The target is a bacterial YgiT-type zinc finger domain-containing protein, or possibly one domain of it. Its site combines the face of a helix with neighbouring strands and loops, and the binder is an antibody Fv.

Target sequence: MRNYPVESFEERMINYTVEVDGQLYLIEHVPARVCLETGEQLFSLETVERIQDIIDRQPCPNRIMETPVYDFAA

Starting Fv: VH: EVQLVQSGAEVKKPGSSVKVSCKASGGSLSTLLISWVRQAPGQGLEWMGVILTLIDHIDYAQKFQGRVTITADESTSTAYMELSSLRSEDTAVYYCARSDLRAGSSGLDYWGQGTLVTVSS VL: NFMLTQPHSVSESPGKTVTISCTRSSGSIGSIYIQWYQQRPGSAPTTVIYRGSKRPSGVPDRFSGSIDSSSNSASLTISGLKTEDEADYYCQSLEEFLHRSVFGGGTKLTVL

Predicted structure:
Amino acid sequence: MRNYPVESFEERMINYTVEVDGQLYLIEHVPARVCLETGEQLFSLETVERIQDIIDRQPCPNRIMETPVYDFAA
Amino acid sequence: EVQLVQSGAEVKKPGSSVKVSCKASGGSLSTLLISWVRQAPGQGLEWMGVILTLIDHIDYAQKFQGRVTITADESTSTAYMELSSLRSEDTAVYYCARSDLRAGSSGLDYWGQGTLVTVSS
Amino acid sequence: NFMLTQPHSVSESPGKTVTISCTRSSGSIGSIYIQWYQQRPGSAPTTVIYRGSKRPSGVPDRFSGSIDSSSNSASLTISGLKTEDEADYYCQSLEEFLHRSVFGGGTKLTVL
């Protein structure tokens, strides 16, 4: 049915993962509002613009993480 | 600079559906906030919905909930708006409009040329 | 869940100053981003003000925007009116987290 968020939100810092052109990015400490009723995470336009800026500039990462990759046939 | 080019005018019968395309030329949809806005003859601007693919965000105006579907195809840099169960009062010019995330703007700083949809029997 | 209310029409003489108001019905005007669009007949709207007071490149500085918390309204002010300014003007809000938009009903500016 229609989605009308009218309830309380809690502000949190979250980890945001995005894949761009086959490369995964993990962006830590992203400010978000979390809907307490549904768990939906909302981002301000300023936050979205900053995420895009990081993807565009590709600054030197704070660290590199190794992550396991599996083929679905495994 | 990214430009928005929309599909051509359509004439539709009541009860049918229309799907309007909005192609972002010169850039990627992931850098854009795309809103759909319509304007009936002699009337004001009416917001229909928004898509922001970077964060997988889609939302619709309550008036159109259940009748409108907004989608995007990243491979063709094209957003779509489909309006179903058309009525004569849906006759309007349908615009896609963008806010460019890279420009730090929250405004709809570029509008497509508009797509006239006429609903008549 | 709110409306943006604009006067239906305003008029003023060339060279003078006009102000178009945009009043928010519920909730604070300061919690949303306000944009202003100019639409001439037969054309798509164009942005003249965004985020309450900022001008896009190419918009003359005689266009200005402001926010007044006490009246819960935004204003578009056009000084040094020219006949080319005759158009419909719309305010619009963009909610910061849901990215929903509300448009005002529009104001027809006549330059006489």
């Amino acid at each position: 049915m229609r989605n009308y968020p009218v309830e309380s939100f809690e502000e949190r810092m979250i980890n945001y993962t995005v894949e761009v052109d086959g490369q995964l990015y993990l962006i830590e400490h992203v400010p978000a509002r979390v809907c307490l009723e549904t768990g939906e995470q909302l981002f301000s336009l300023e936050t979205v613009e900053r995420i895009q800026d990081i993807i565009d500039r590709q600054p030197c990462p704070n660290r590199i993480m190794e992550t396991p990759v599996y083929d679905f046939a495994a | 600079e990214v430009q928005l080019v929309q599909s051509g005018a359509e004439v539709k019968k009541p009860g049918s559906s229309v799907k309007v395309s909005c192609k972002a030329s010169g850039g990627s949809l992931s850098t854009l906030l795309i809103s759909w806005v319509r304007q009936a003859p002699g009337q004001g601007l009416e917001w229909m919905g928004v898509i922001l693919t970077l964060i997988d965000h889609i939302d619709y105006a309550q008036k159109f909930q259940g009748r409108v579907t907004i989608t995007a195809d990243e491979s063709t840099s094209t957003a779509y708006m489909e309006l179903s169960s058309l009525r004569s009062e849906d006759t309007a010019v349908y615009y896609c409009a963008r806010s460019d995330l890279r420009a730090g703007s929250s405004g709809l700083d570029y509008w497509g040329q508009g797509t006239l949809v006429t609903v008549s029997s | 869940n709110f409306m943006l209310t604009q006067p239906h029409s305003v008029s003023e003489s060339p060279g003078k100053t006009v102000t178009i108001s945009c009043t928010r019905s519920s909730g604070s005007i300061g919690s949303i981003y306000i944009q202003w669009y100019q639409q001439r007949p037969g054309s798509a709207p164009t942005t003249v003000i965004y985020r309450g007071s900022k001008r896009p490149s190419g918009v003359p500085d005689r266009f200005s925007g402001s926010i007044d918390s006490s009246s819960n309204s935004a204003s578009l002010t056009i000084s040094g009116l020219k006949t080319e300014d005759e158009a419909d003007y719309y305010c619009q809000s963009l909610e910061e987290f849901l990215h929903r938009s509300v448009f005002g009903g529009g104001t027809k500016l006549t330059v006489l």

Numbering runs sequentially along each chain and follows no antibody scheme. All structures and binding changes here are computed, and none has been checked by experiment. Each design is built on the best one so far, which I call the template.

## Design 1

Heavy-chain S106T + light-chain E96D changes a serine that grazes target Leu45 and a glutamate resting on target Ser44. The prediction places the pair above the template, so both carry forward. Thr106 still only grazes Leu45, while Asp96 keeps Ser44 and adds a hydrogen bond to the Leu45 backbone. The shorter acid may fit better, though this pair cannot separate the effects.

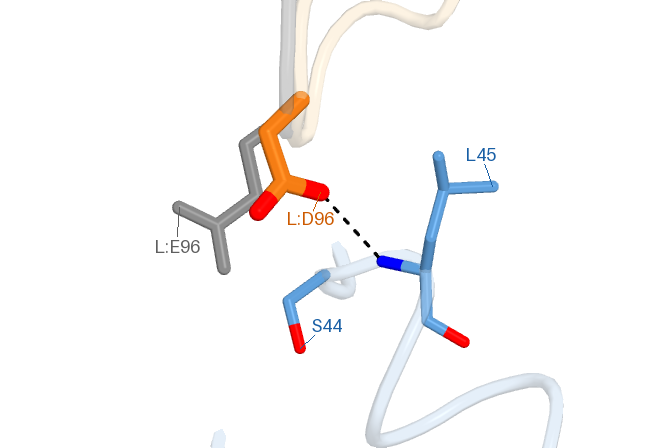
Light-chain E96D beside target Ser44 and Leu45, with the old side chain gray, the new one orange and target residues blue. Only one of the repeated predictions is pictured each time, with dashes for its possible hydrogen bonds; the discussion ignores those that don't recur across predictions.

## Design 2

Light-chain D96E + H99F restores the glutamate and replaces a histidine that touches target Leu45 and hydrogen-bonds to the target's Phe43 backbone. Variant and template are predicted to bind about equally, so the template stays. Glu96 keeps the bond to Leu45, while Phe99 touches Leu45 but loses the Phe43 bond. Both mutations could be neutral, or they could cancel.

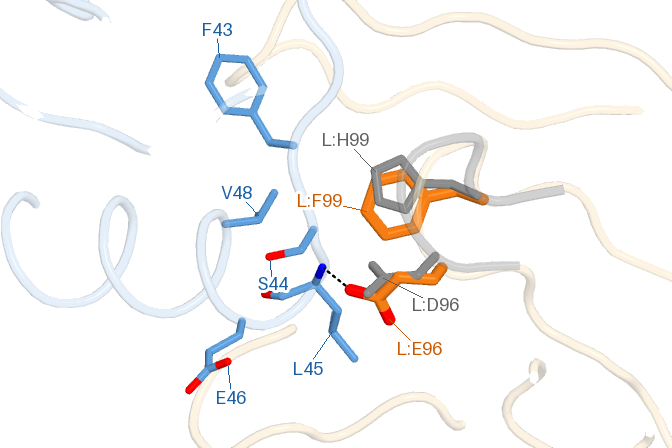
Light-chain D96E + H99F with target Phe43, Ser44, Leu45, Glu46 and Val48.

## Design 3

In heavy-chain S30G + L54Q, the serine brushes target Val20, while the leucine lies against target Ile51 and Gln52 and bonds through its backbone to Tyr16. The pair makes predicted binding far worse and is dropped. No reliable complex emerges. A polar amide may suit this greasy patch poorly, or glycine may loosen its loop.

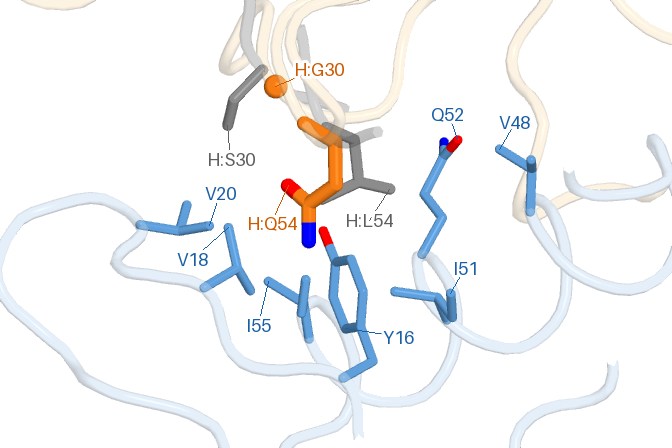
Heavy-chain S30G + L54Q overlaid on the template's pose, with target Tyr16, Val18, Val20, Val48, Ile51, Gln52 and Ile55.

## Design 4

Light-chain H99F now comes alone, replacing the histidine that meets target Phe43 and Leu45. In the modelled complex it greatly enhances affinity, and it joins the template. Phe99 covers target Leu45 and Val48, and heavy-chain Asp59 gains a salt bridge to target Arg2. Burying that hydrophobic surface apparently outweighs the lost hydrogen bond. Design 2 differs only in having Glu96, so aspartate is preferred there.

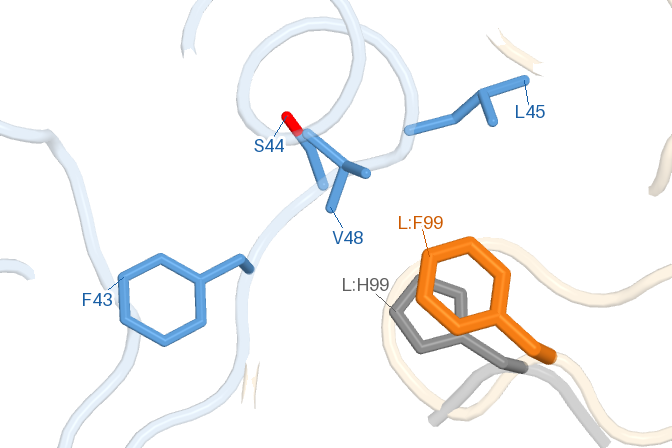
Light-chain H99F with target Phe43, Ser44, Leu45 and Val48.

## Design 5

Heavy-chain L101V shortens a leucine that contacts target Leu45. It is expected to be on par with the template and is not kept. Val101 meets target Val48 and Glu49 instead, while light-chain Phe99 loses Val48, which looks like an even trade.

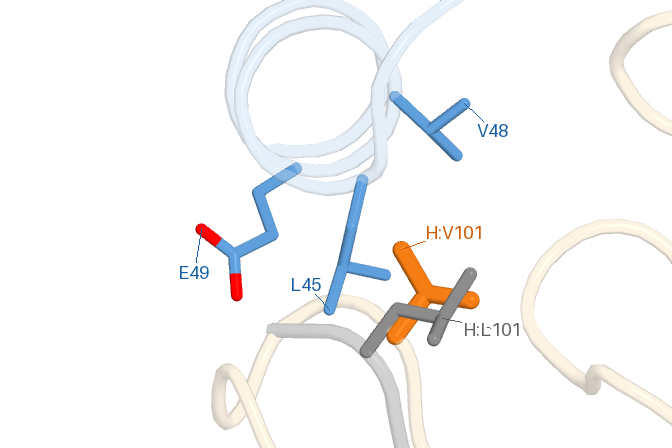
Heavy-chain L101V with target Leu45, Val48 and Glu49.

## Design 6

Heavy-chain T31S removes a methyl group from a residue lying against target Gln52. The calculation puts it level with the template, which stays. Ser31 still reaches Gln52, so the methyl seems dispensable.

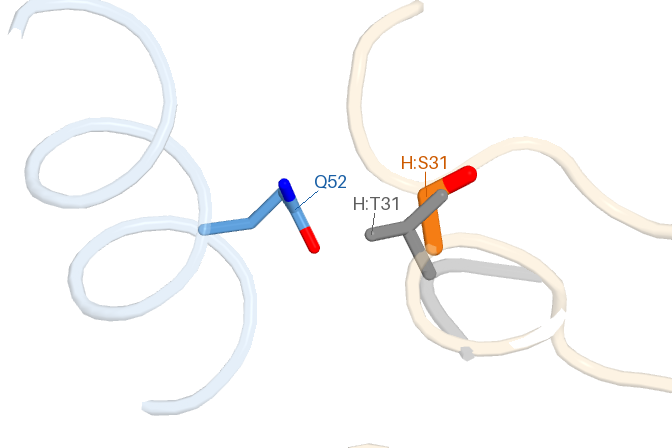
Heavy-chain T31S with target Gln52.

## Design 7

Heavy-chain S30H + light-chain R100Y replaces the serine skimming target Val20 and an arginine close to the like-charged target Arg2. Predicted binding is about the same, and neither is kept. His30 settles against Val20 and Tyr100 against target Met1, but heavy-chain Ile58 and Asp59 lose their bonds to Arg2. Those losses may offset any relief of repulsion.

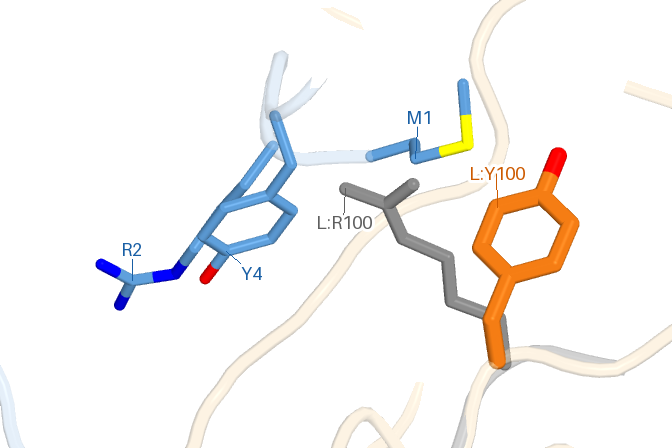
Light-chain R100Y with target Met1, Arg2 and Tyr4.

## Design 8

Light-chain F97Y adds a hydroxyl to a ring nestled among target Arg33, Leu42, Phe43 and Ser44. The Fv is predicted to bind no differently, so phenylalanine stays. Tyrosine meets the same residues, suggesting that the ring does the work.

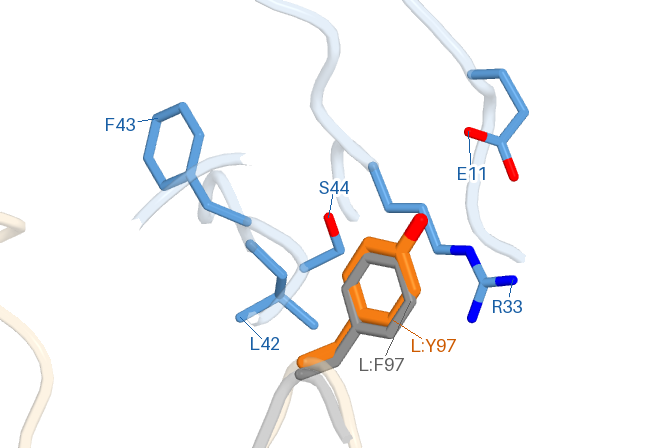
Light-chain F97Y with target Glu11, Arg33, Leu42, Phe43 and Ser44.

## Design 9

Heavy-chain L101Y + light-chain R100Y changes the leucine on target Leu45 and the arginine near target Arg2. The pair reduces computed affinity and is dropped. Tyr101 spans target Leu45, Val48 and Glu49, while Tyr100 finds no lasting partner. Light-chain Tyr33 loses Leu45, and heavy-chain Asp59 loses its salt bridge. The larger ring at 101 may displace a useful neighbour, though it is not tested alone.

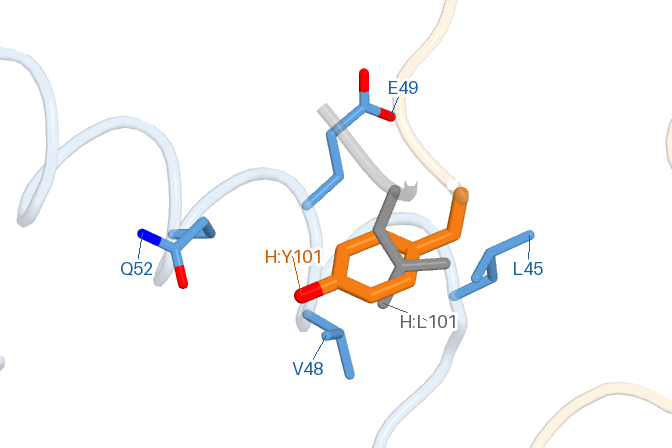
Heavy-chain L101Y with target Leu45, Val48, Glu49 and Gln52.

## Design 10

Light-chain F99D swaps the ring covering target Leu45 and Val48 for a small acid. This is expected to be a far poorer binder, so Phe99 stays. The Fv cannot be placed with confidence, plausibly because a carboxylate is costly to bury against hydrocarbon side chains.

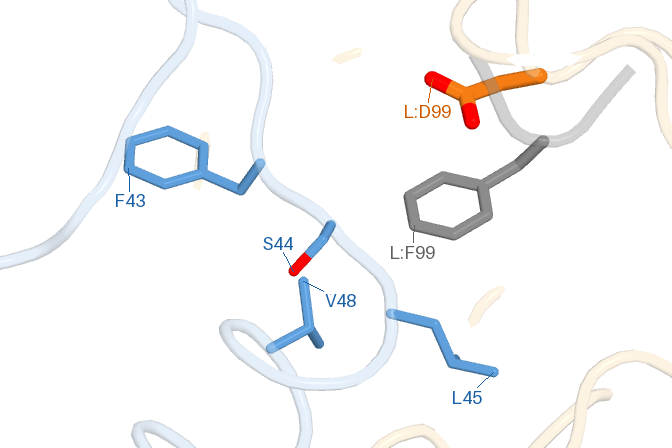
Light-chain F99D overlaid on the template's pose, with target Phe43, Ser44, Leu45 and Val48.

## Design 11

Heavy-chain L101I + light-chain Y33R alters two residues that touch target Leu45. The prediction ranks the pair below the template, and it is dropped. Ile101 reaches target Leu45, Val48 and Gln52, while Arg33 keeps Leu45 and forms a salt bridge with target Glu49. These added contacts do not explain the decline.

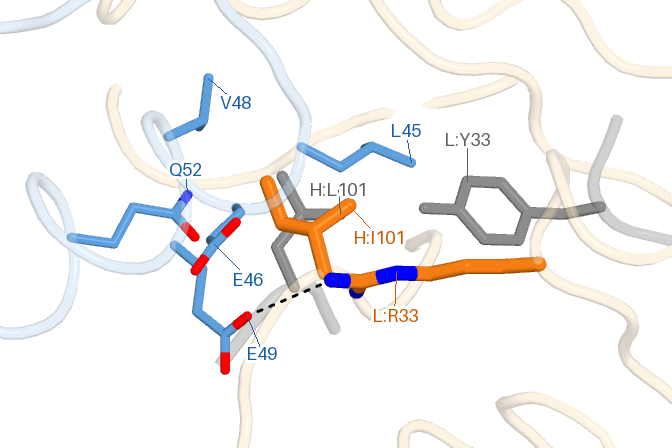
Heavy-chain L101I + light-chain Y33R with target Leu45, Glu46, Val48, Glu49 and Gln52.

## Design 12

Heavy-chain H57E replaces a histidine in marginal contact with target Arg2. The variant is predicted to bind far more weakly and is discarded. Glu57 forms a salt bridge with Arg2 but sits near target Glu40, and heavy-chain Asp59 loses its own bridge. Heavy-chain Leu101 and Arg102 also lose target Leu45 and Gln52, respectively. The new acid probably just takes over an existing partner while adding repulsion.

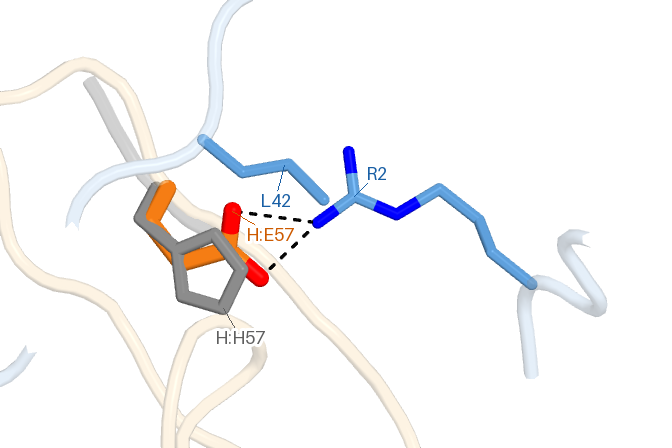
Heavy-chain H57E with target Arg2 and Leu42.

## Design 13

Heavy-chain T31S + S105F changes the threonine on target Gln52 and a serine with no consistent target contact. The pair improves predicted binding, and both carry forward. Ser31 keeps Gln52, while Phe105 lies on target Leu45 and makes a backbone hydrogen bond to target Glu49. Heavy-chain Leu101 shifts from Leu45 to Gln52, and heavy-chain Arg102 loses a salt bridge to target Asp56. Since T31S alone is neutral, the gain probably comes from Phe105.

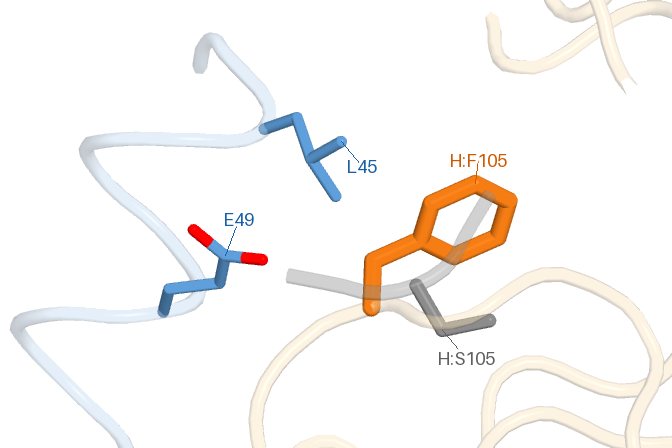
Heavy-chain S105F with target Leu45 and Glu49.

## Design 14

Light-chain R51L removes an arginine that forms a salt bridge with target Glu49. The mutation is modelled as affinity-neutral and is not kept. Leu51 only skims target Leu45, so the bridge seems to add little, as is common when water competes for the charges.

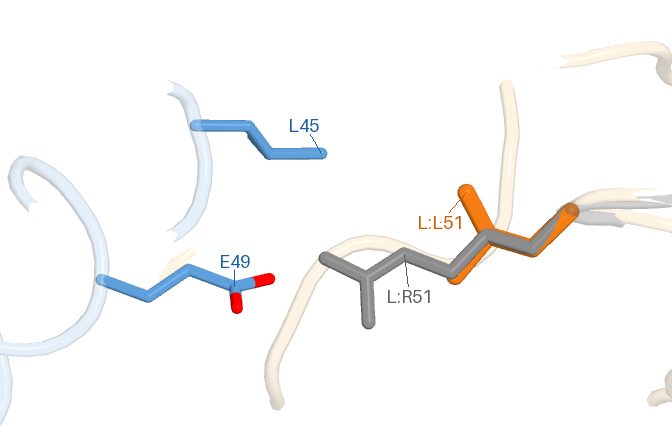
Light-chain R51L with target Leu45 and Glu49.

## Design 15

Heavy-chain L54F + light-chain Y33M changes the leucine at target Tyr16, Ile51 and Gln52 and the tyrosine on target Leu45. The expected result is a poorer binder, so the template stays. Phe54 extends to target Val18 and Ile55, and Met33 keeps Leu45, but heavy-chain Leu52 and Leu101 lose target Val48 and Gln52, respectively. Extra bulk may unseat those neighbours, or the loss of Tyr33, shared with design 11, may be responsible.

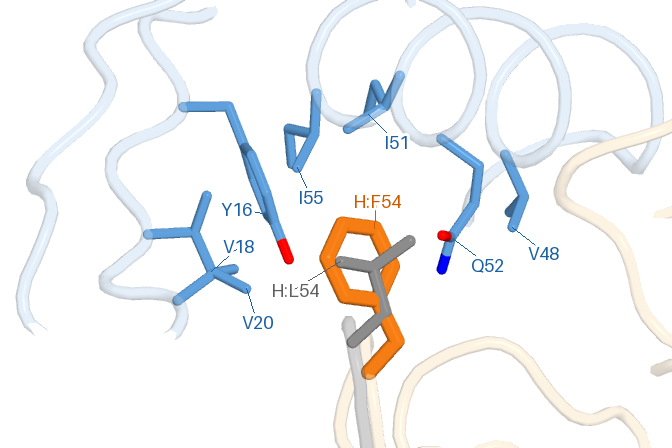
Heavy-chain L54F with target Tyr16, Val18, Val20, Val48, Ile51, Gln52 and Ile55.

## Design 16

Light-chain D96S replaces the aspartate that touches target Ser44 and bonds to the Leu45 backbone. The calculation places it far below the template, so Asp96 stays. No dependable binding geometry is found. Serine is probably too short, and lacks the charge, to hold the backbone at the start of the target's helix.

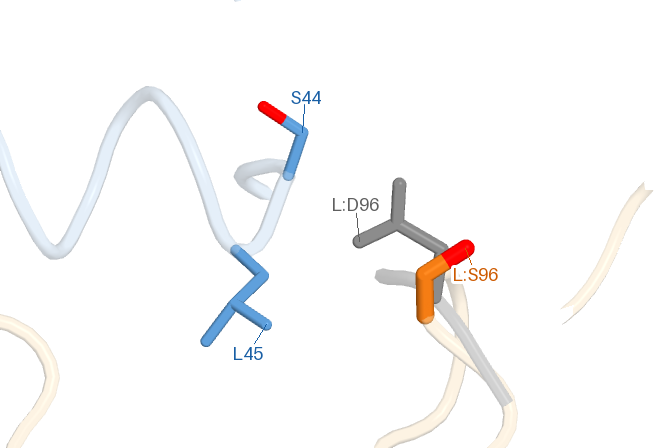
Light-chain D96S overlaid on the template's pose, with target Ser44 and Leu45.

## Design 17

Heavy-chain L52W enlarges a leucine resting on target Val48. Against the template, the variant is predicted to bind far more weakly and is dropped. Trp52 still touches Val48, but light-chain Phe99 loses it, heavy-chain Leu54 loses target Ile51, and light-chain Leu98 loses target Arg2. The indole seems too large for the space.

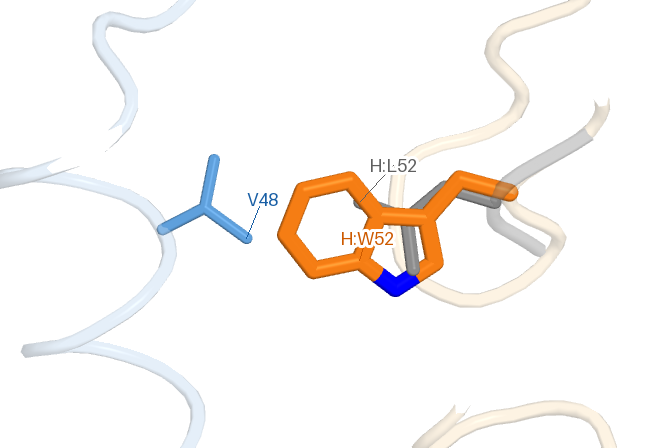
Heavy-chain L52W with target Val48.

## The resulting Fv

Design 13 is the best overall, with predicted binding far better than the start. It carries heavy-chain T31S + S105F + S106T and light-chain E96D + H99F.

Final Fv: VH: EVQLVQSGAEVKKPGSSVKVSCKASGGSLSSLLISWVRQAPGQGLEWMGVILTLIDHIDYAQKFQGRVTITADESTSTAYMELSSLRSEDTAVYYCARSDLRAGFTGLDYWGQGTLVTVSS VL: NFMLTQPHSVSESPGKTVTISCTRSSGSIGSIYIQWYQQRPGSAPTTVIYRGSKRPSGVPDRFSGSIDSSSNSASLTISGLKTEDEADYYCQSLEDFLFRSVFGGGTKLTVL

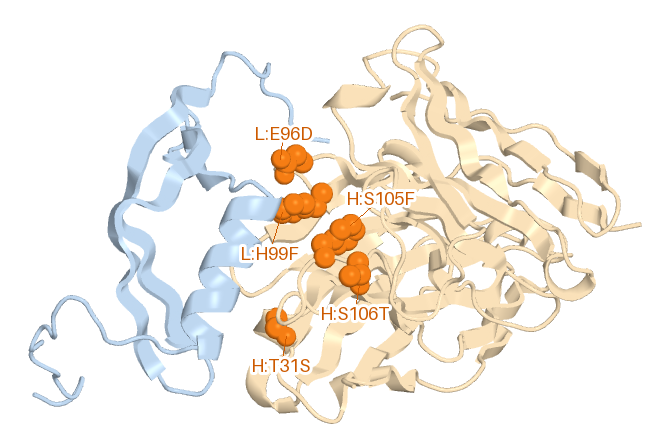
The final complex, with the target pale blue, the binder pale orange and side chains that differ from the start as orange spheres.

The predictions favor hydrophobic cover over target Leu45 and Val48, supplied by light-chain Phe99 and Tyr33 and heavy-chain Phe105 and Leu52. Beside that patch, light-chain position 96 does best with aspartate, bonded to the target backbone, and position 97 accepts either phenylalanine or tyrosine. Leucine remains the safest choice at heavy-chain 54, while heavy-chain 101 tolerates valine and the light-chain Arg51 salt bridge appears optional.

They disfavor an acid at light-chain 99 or heavy-chain 57, serine at light-chain 96, and tryptophan at heavy-chain 52. Less certainly, because the mutations come in pairs, they also disfavor replacing light-chain Tyr33 or putting aromatic rings at heavy-chain 54 and 101. On this target, weigh each new contact against what it costs its neighbours.